Q: What is the target, and where is the site?

A: It is a SnoaL-like domain-containing protein from Cyanophyceae, possibly a single domain of it. The site is a largely hydrophobic helical surface bordered by polar loops.

Q: The target sequence is: MDPSPLFVTPETKQETILDIAKRLIAAVEANNIEEYITYFAPDGAYKIANNPPIIGPQAIKDFALPIMGMFSKVSHDVHNMWQVDDNTVTVELDVTYFRKDGKVFKFPCLNIIRFQGNKVQEYQAFLDANPAFS

The starting binder, a nanobody, is: EVQLVESGGGVVQPGGSLRLSCVASRITYRPIMMAWYRQTPGNQRDWLATIFKGGLTSYADSVKGRFTVSRDNAKNTVYLQMNSLRPEDTALYYCRDTLRGYWGQGTLVTVSS

Modelled complex:
């Protein structure tokens, strides 16, 4: 019988990187870019597919704002979320883009989120979202 | 290496129009996201409009309905058509390859009577 290893000490209410990853996804679902960028380290990298890395909260916002303007909704259906080591969370999901012209695009996606302390140092997204942008 | 060169700025009266151009130095250059920004002294650059490789566009609320971004791939040029200009549109205007981080040097637009 497996012991129950997931005791969290209630006195500290220490936030885990798994909790932070959940809040990252919630911020995206709420279309809250100002909250979303606060989770990144000042030199934190957002890496999507084959694109050049996007470094820092302001650059991430610059990338995201035009995209937010194209879609009425971007929905995330999380299938699995694993903390795979002390500093790494992996998220398996489907992302659905509801484009303002009424077209809908759904893609499988894998995110690897690497933390330094409680800040995201690297957020790497593996997906091919190109059809939603053509 | 790619250089971006803006042109078409100038002095215009309120209610007037200008068309800005952004020419890229390489004719085979096909960036995924080209954007227009503006900057007033002492402030950060504000995003205005983006055109994606496939032709889709997105606009900041402050310029929606007045500004139109477009692209002519044969001329390797991105345009910003600015209509119904207001004194608060006075700024230095930049084009940018958003993903690669390339910036032009800017073109000045002054809206005053």

How are they numbered, and what do the outcomes rest on?

A: Numbering is sequential along each chain, with no antibody scheme. All structures, and all verdicts on whether binding rises, falls or holds, are computed rather than measured. Substitutions are always in the binder, and each variant is built on and compared with the running best.

Q: Binder L56, in CDR2, rests against target M70, R99 and F133. What does L56→M do?

A: It is computed to be strongly unfavorable, and the starting design stays. No reliable binding arrangement emerges, so there are no contacts to explain such a large effect from a mild change.

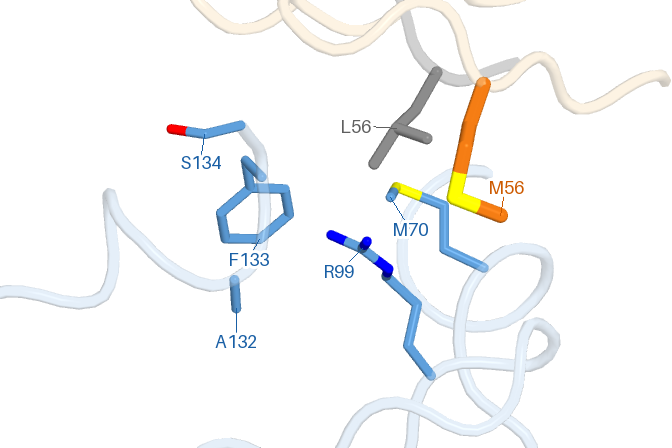
L56→M beside target M70, R99 and F133, with the old side chain gray, the new one orange and target residues blue. These views use one predicted model apiece and draw its polar contacts as dashes; some don't hold up in repeat predictions, and the text doesn't count them.

Q: What about T50→Y with R100→L? Binder T50 in CDR2 meets target P66, while R100 in CDR3 grazes target P52.

A: The modelled interaction gets much weaker, and the pair is dropped. The binder cannot be placed with confidence. Tyrosine may be too bulky beside the target helix, though losing the arginine could also matter.

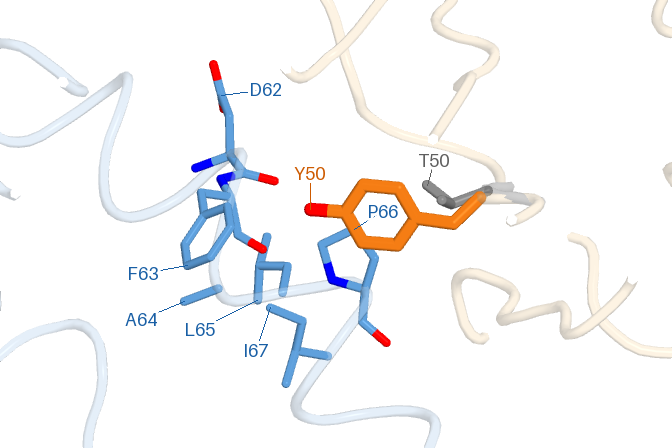
T50→Y near target L65, P66 and I67, with the variant laid onto the earlier design's pose.

Q: And T50→A with L56→M, changing the binder residues against target P66 and against target M70, R99 and F133?

A: This is computed to be favorable and becomes the running best. A50 still meets target P66, and M56 touches target M70, R99 and D101. Binder M33 reaches target I67, and framework Y37 hydrogen-bonds to the backbone of target D62. Since L56→M alone fares badly, alanine makes the difference here, perhaps by letting the helix settle closer.

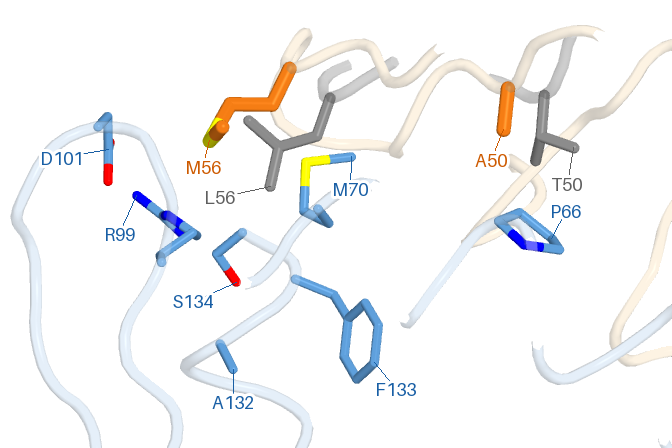
T50→A and L56→M with target P66, M70, R99 and D101.

Q: Binder I32 in CDR1 contacts target F133, and L99 in CDR3 contacts target N51 and F63. How do I32→T and L99→I fare?

A: The modelled interaction is essentially unchanged, so neither is kept. T32 has no lasting contact, and I99 retains only target N51. The contacts don't explain why these losses cost so little.

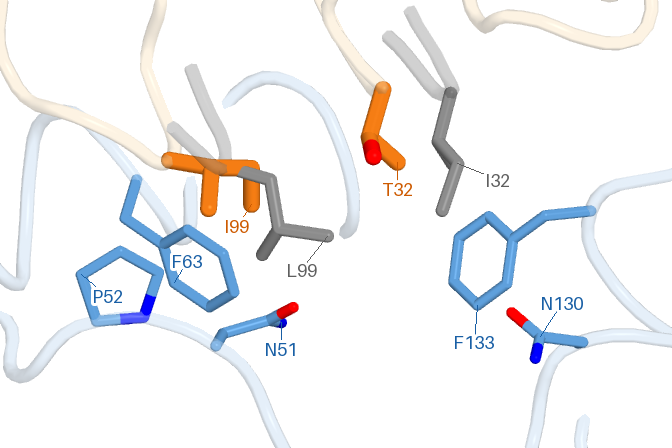
I32→T and L99→I near target N51, F63 and F133.

Q: Suppose those same residues, facing target F133, N51 and F63, undergo I32→V and L99→D?

A: The pair is computed to be unfavorable and is discarded. V32 only brushes target N51, and D99 skims target P52. A carboxylate probably suits the surface around target F63 poorly, although the shorter valine may contribute.

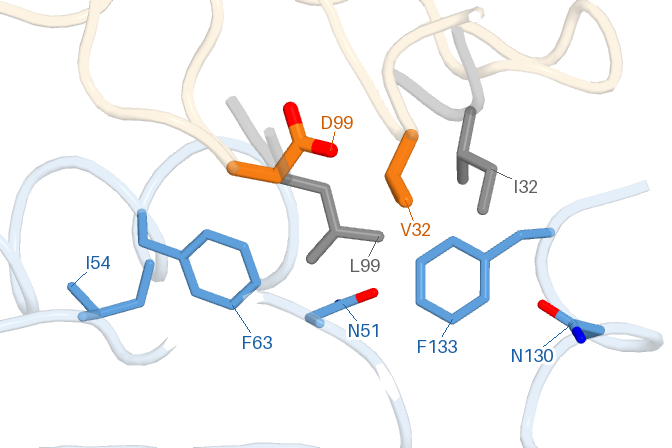
I32→V and L99→D near target N51, F63 and F133.

Q: How about I32→L and L99→F, again replacing the contacts with target F133, N51 and F63?

A: The modelled interaction gets stronger, and both carry forward. L32 lies against target N130 and F133, while F99 spans target N51, F63 and F133. The ring plausibly bridges the two target phenylalanines, but neither substitution is isolated.

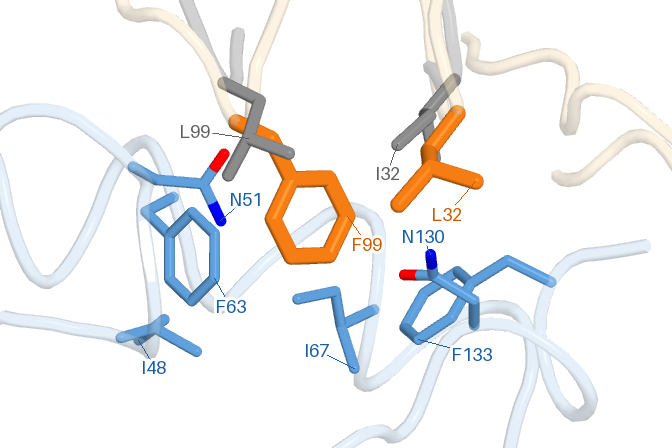
I32→L and L99→F among target N51, F63, N130 and F133.

Q: Binder G54 in CDR2 shares a backbone hydrogen bond with target F133, and F99 meets target N51, F63 and F133. What follows from G54→A with F99→G?

A: A much weaker modelled interaction, so the running best stands. The binder shifts: A54 touches target F133 and S134 without the hydrogen bond, and G99 merely skirts target P52, P53 and I54. Removing the ring likely costs an anchor, and the alanine may add to the disruption.

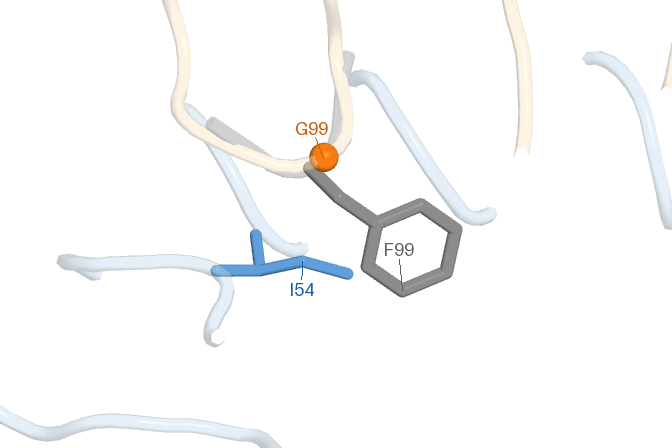
F99→G near target I54, with the old binder laid onto the new pose.

Q: What of T57→V with F99→S? Binder T57 in CDR2 only grazes target M70, while F99 has those same contacts with target N51, F63 and F133.

A: They are computed to be highly unfavorable and are left behind. The prediction finds no dependable placement. A small polar serine in place of the ring is the likelier cause.

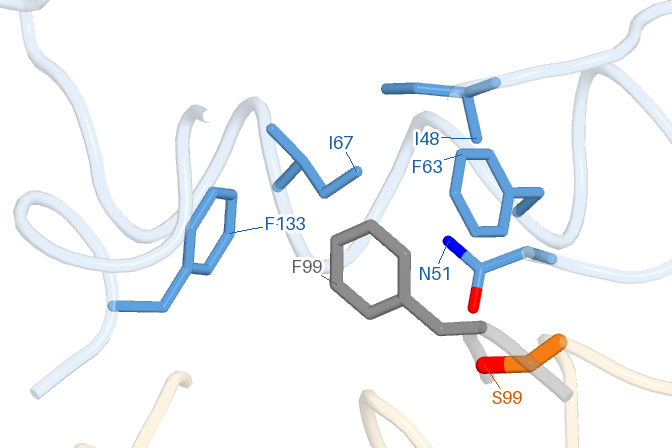
F99→S near target N51, F63, I67 and F133.

Q: Binder F52 in CDR2 sits against target M70, F71 and F133. What happens with F52→I?

A: The modelled interaction gets much stronger, giving a new running best. I52 keeps target M70 and F133 but leaves F71. Binder M33 now reaches target F133, and framework W103 meets target D62. The smaller side chain may let the surrounding surfaces fit together better.

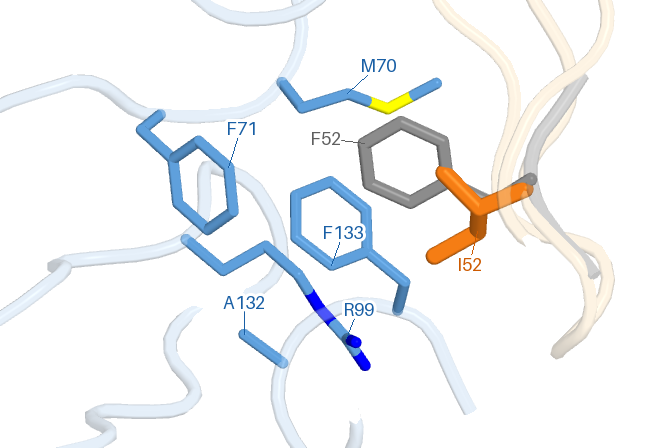
F52→I beside target M70, F71 and F133.

Q: Binder S58 in CDR2 touches target G69 and M70. Binder R100 lies against target P52 and hydrogen-bonds to the backbone of target N50. What do S58→L and R100→Q do?

A: Together they are computed to be unfavorable, and neither stays. L58 has the same partners as serine, while Q100 trades the arginine's contacts for a hydrogen bond to target N51. Binder M33 loses target F133. Either glutamine's shorter reach or leucine's bulk could be responsible.

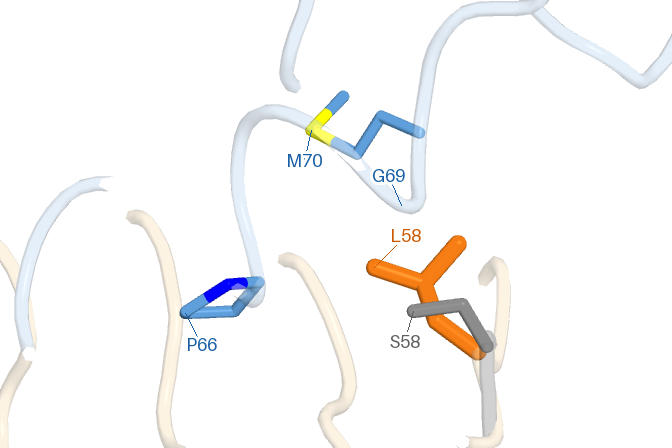
S58→L beside target P66, G69 and M70.

Q: Binder L32 contacts target N130 and F133. And with L32→Y?

A: The modelled interaction holds about level, so leucine remains. Tyrosine meets the same residues, suggesting room for a ring but little reward for it.

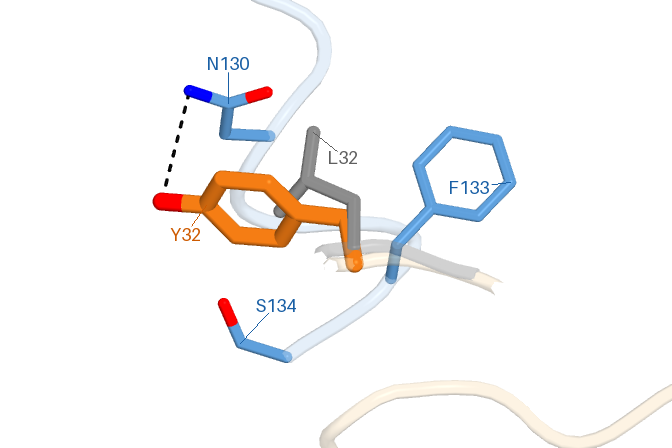
L32→Y near target N130, F133 and S134.

Q: Binder M56 now lies along target M70, R99, K100 and D101. What does the reversal M56→L do?

A: It is computed to be neutral, and methionine stays. L56 keeps these partners except target K100, and binder T98 gains target I67. Either hydrophobic side chain apparently serves in this background.

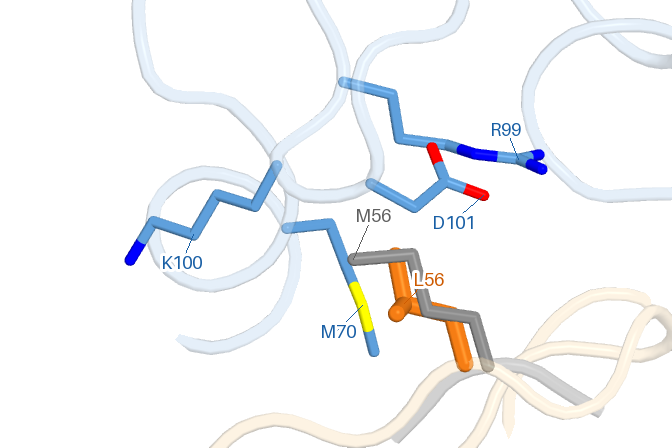
M56→L beside target M70, R99, K100 and D101.

Q: What about combining L32→Y, at target N130 and F133, with T57→V, at the fringe of target M70?

A: The modelled interaction hardly changes, and the running best is retained. Y32 adds a hydrogen bond to target N130, while V57 remains peripheral. Valine's tolerance here points toward F99→S as the trouble in its earlier pairing.

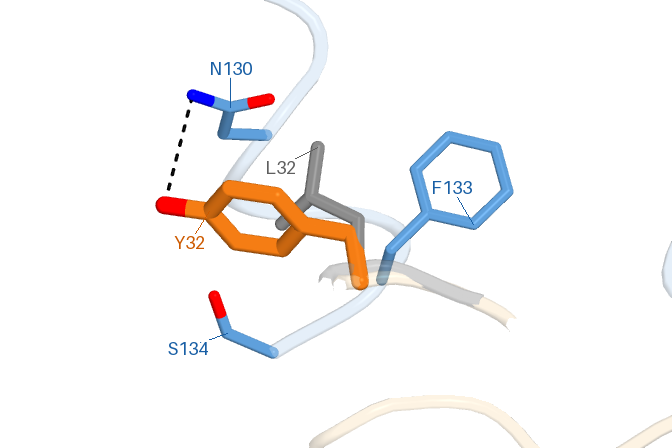
L32→Y with target N130, F133 and S134.

Q: Binder I51 in CDR2 scarcely reaches target M70, and F99 now contacts target N51, F63, I67 and F133. How do I51→Y and F99→M fare?

A: They are computed to be very unfavorable and are not adopted. No trustworthy complex is predicted. Methionine may replace the flat ring poorly, or tyrosine may disturb the nanobody's own packing.

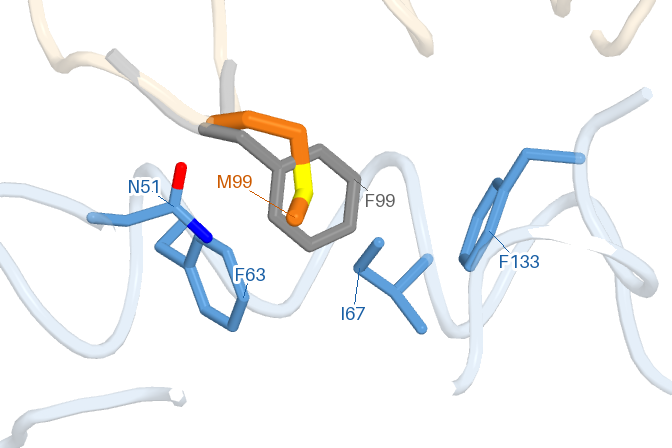
F99→M near target N51, F63, I67 and F133, with the variant laid onto the earlier design's pose.

Q: What does L32→Q do where leucine meets target N130 and F133?

A: The modelled interaction stays much the same, and leucine is kept. Glutamine gives up target F133 and hydrogen-bonds to target N130, which may be a roughly even trade.

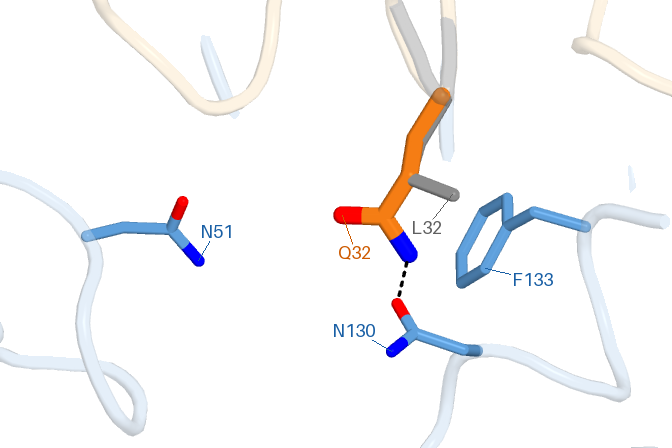
L32→Q near target N51, N130 and F133.

Q: And G54→L, at the binder's backbone hydrogen bond with target F133?

A: The modelled interaction gets weaker, so glycine stays. The hydrogen bond survives and leucine adds contact with target S134, so the contacts don't account for the decline. This turn may need a backbone shape that glycine adopts most easily.

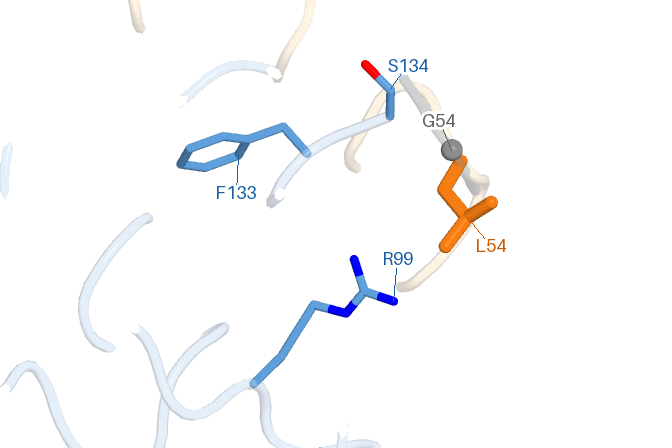
G54→L near target R99, F133 and S134.

Q: Binder L32 meets target N130 and F133, and A50 lightly touches target P66 and M70. What comes of L32→R with A50→T?

A: This variant is computed to be unfavorable and is set aside. R32 hydrogen-bonds to target N130 but leaves F133, T50 presses on target P66, and binder R100 loses target N50 and P52. Since glutamine makes a similar trade at position 32 without penalty, threonine's bulk is a suspect, though arginine's charge could matter too.

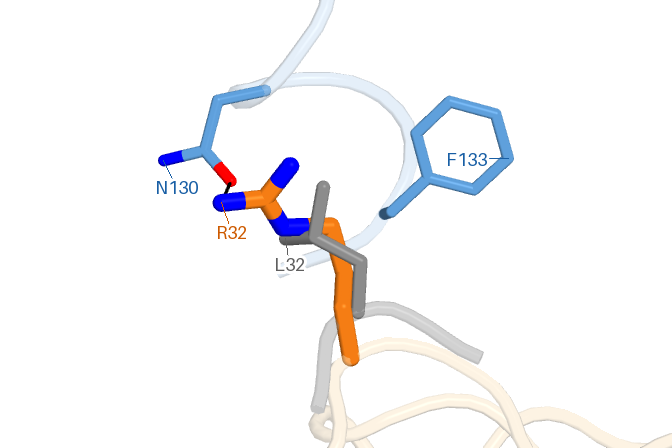
L32→R beside target N130 and F133.

Q: Binder I52 contacts target M70 and F133, and T98 in CDR3 contacts target F63. What about I52→Q with T98→L?

A: The pair is computed to be about neutral and is not carried forward. Q52 keeps both partners and hydrogen-bonds to the backbone of target A132, while L98 extends to target P66 and I67. Losses may offset these gains: binder M56 leaves target M70, and binder R100 loses its bond to target N50.

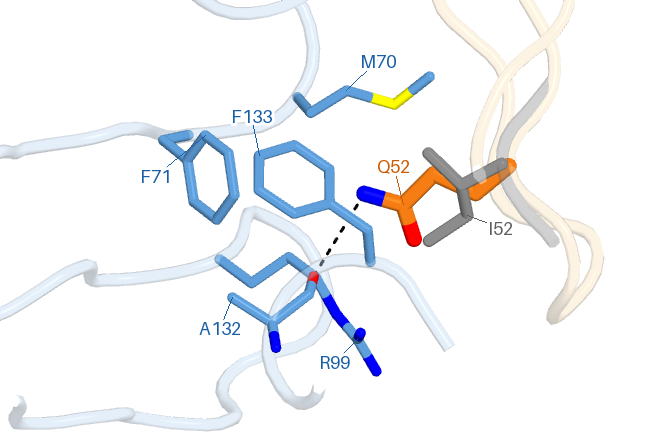
I52→Q beside target M70, A132 and F133.

Q: Which design is best overall?

A: The one carrying I32→L, T50→A, F52→I, L56→M and L99→F. Its modelled interaction is much stronger than the starting design's, and its interface is confidently predicted. Its sequence is: EVQLVESGGGVVQPGGSLRLSCVASRITYRPLMMAWYRQTPGNQRDWLAAIIKGGMTSYADSVKGRFTVSRDNAKNTVYLQMNSLRPEDTALYYCRDTFRGYWGQGTLVTVSS

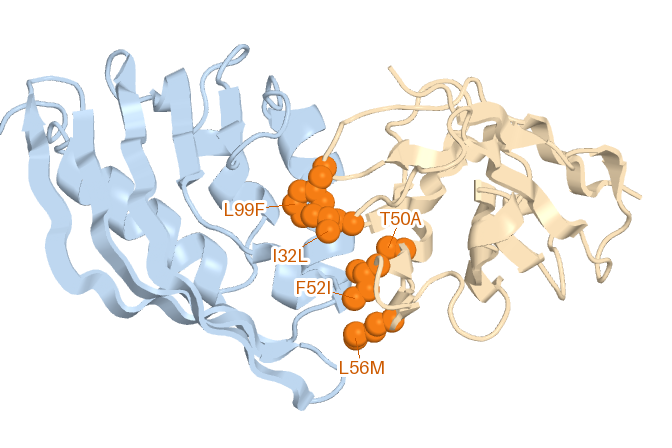
The final complex, with the target pale blue, the binder pale orange and side chains that differ from the start as orange spheres.

Q: What does this target want from a binder?

A: The predictions favor close hydrophobic cover of target F63, P66, I67, M70 and F133. The best design supplies it through binder M33, W47, I52 and F99, with methionine or leucine at 56. They favor an aromatic ring at binder 99, isoleucine over phenylalanine at 52, a small residue at 50 and glycine at 54. Around this core, binder K53 and G54 hydrogen-bond to the backbone of target F133, binder Y37 to that of target D62, and binder R100 to that of target N50. Binder position 32 accepts leucine, tyrosine or glutamine.

The predictions argue against leucine at binder 54 and, on evidence from paired substitutions, against bulk at 50, tiny or acidic residues at 99, and replacing R100. Extra contacts or hydrogen bonds alone do not assure stronger predicted binding.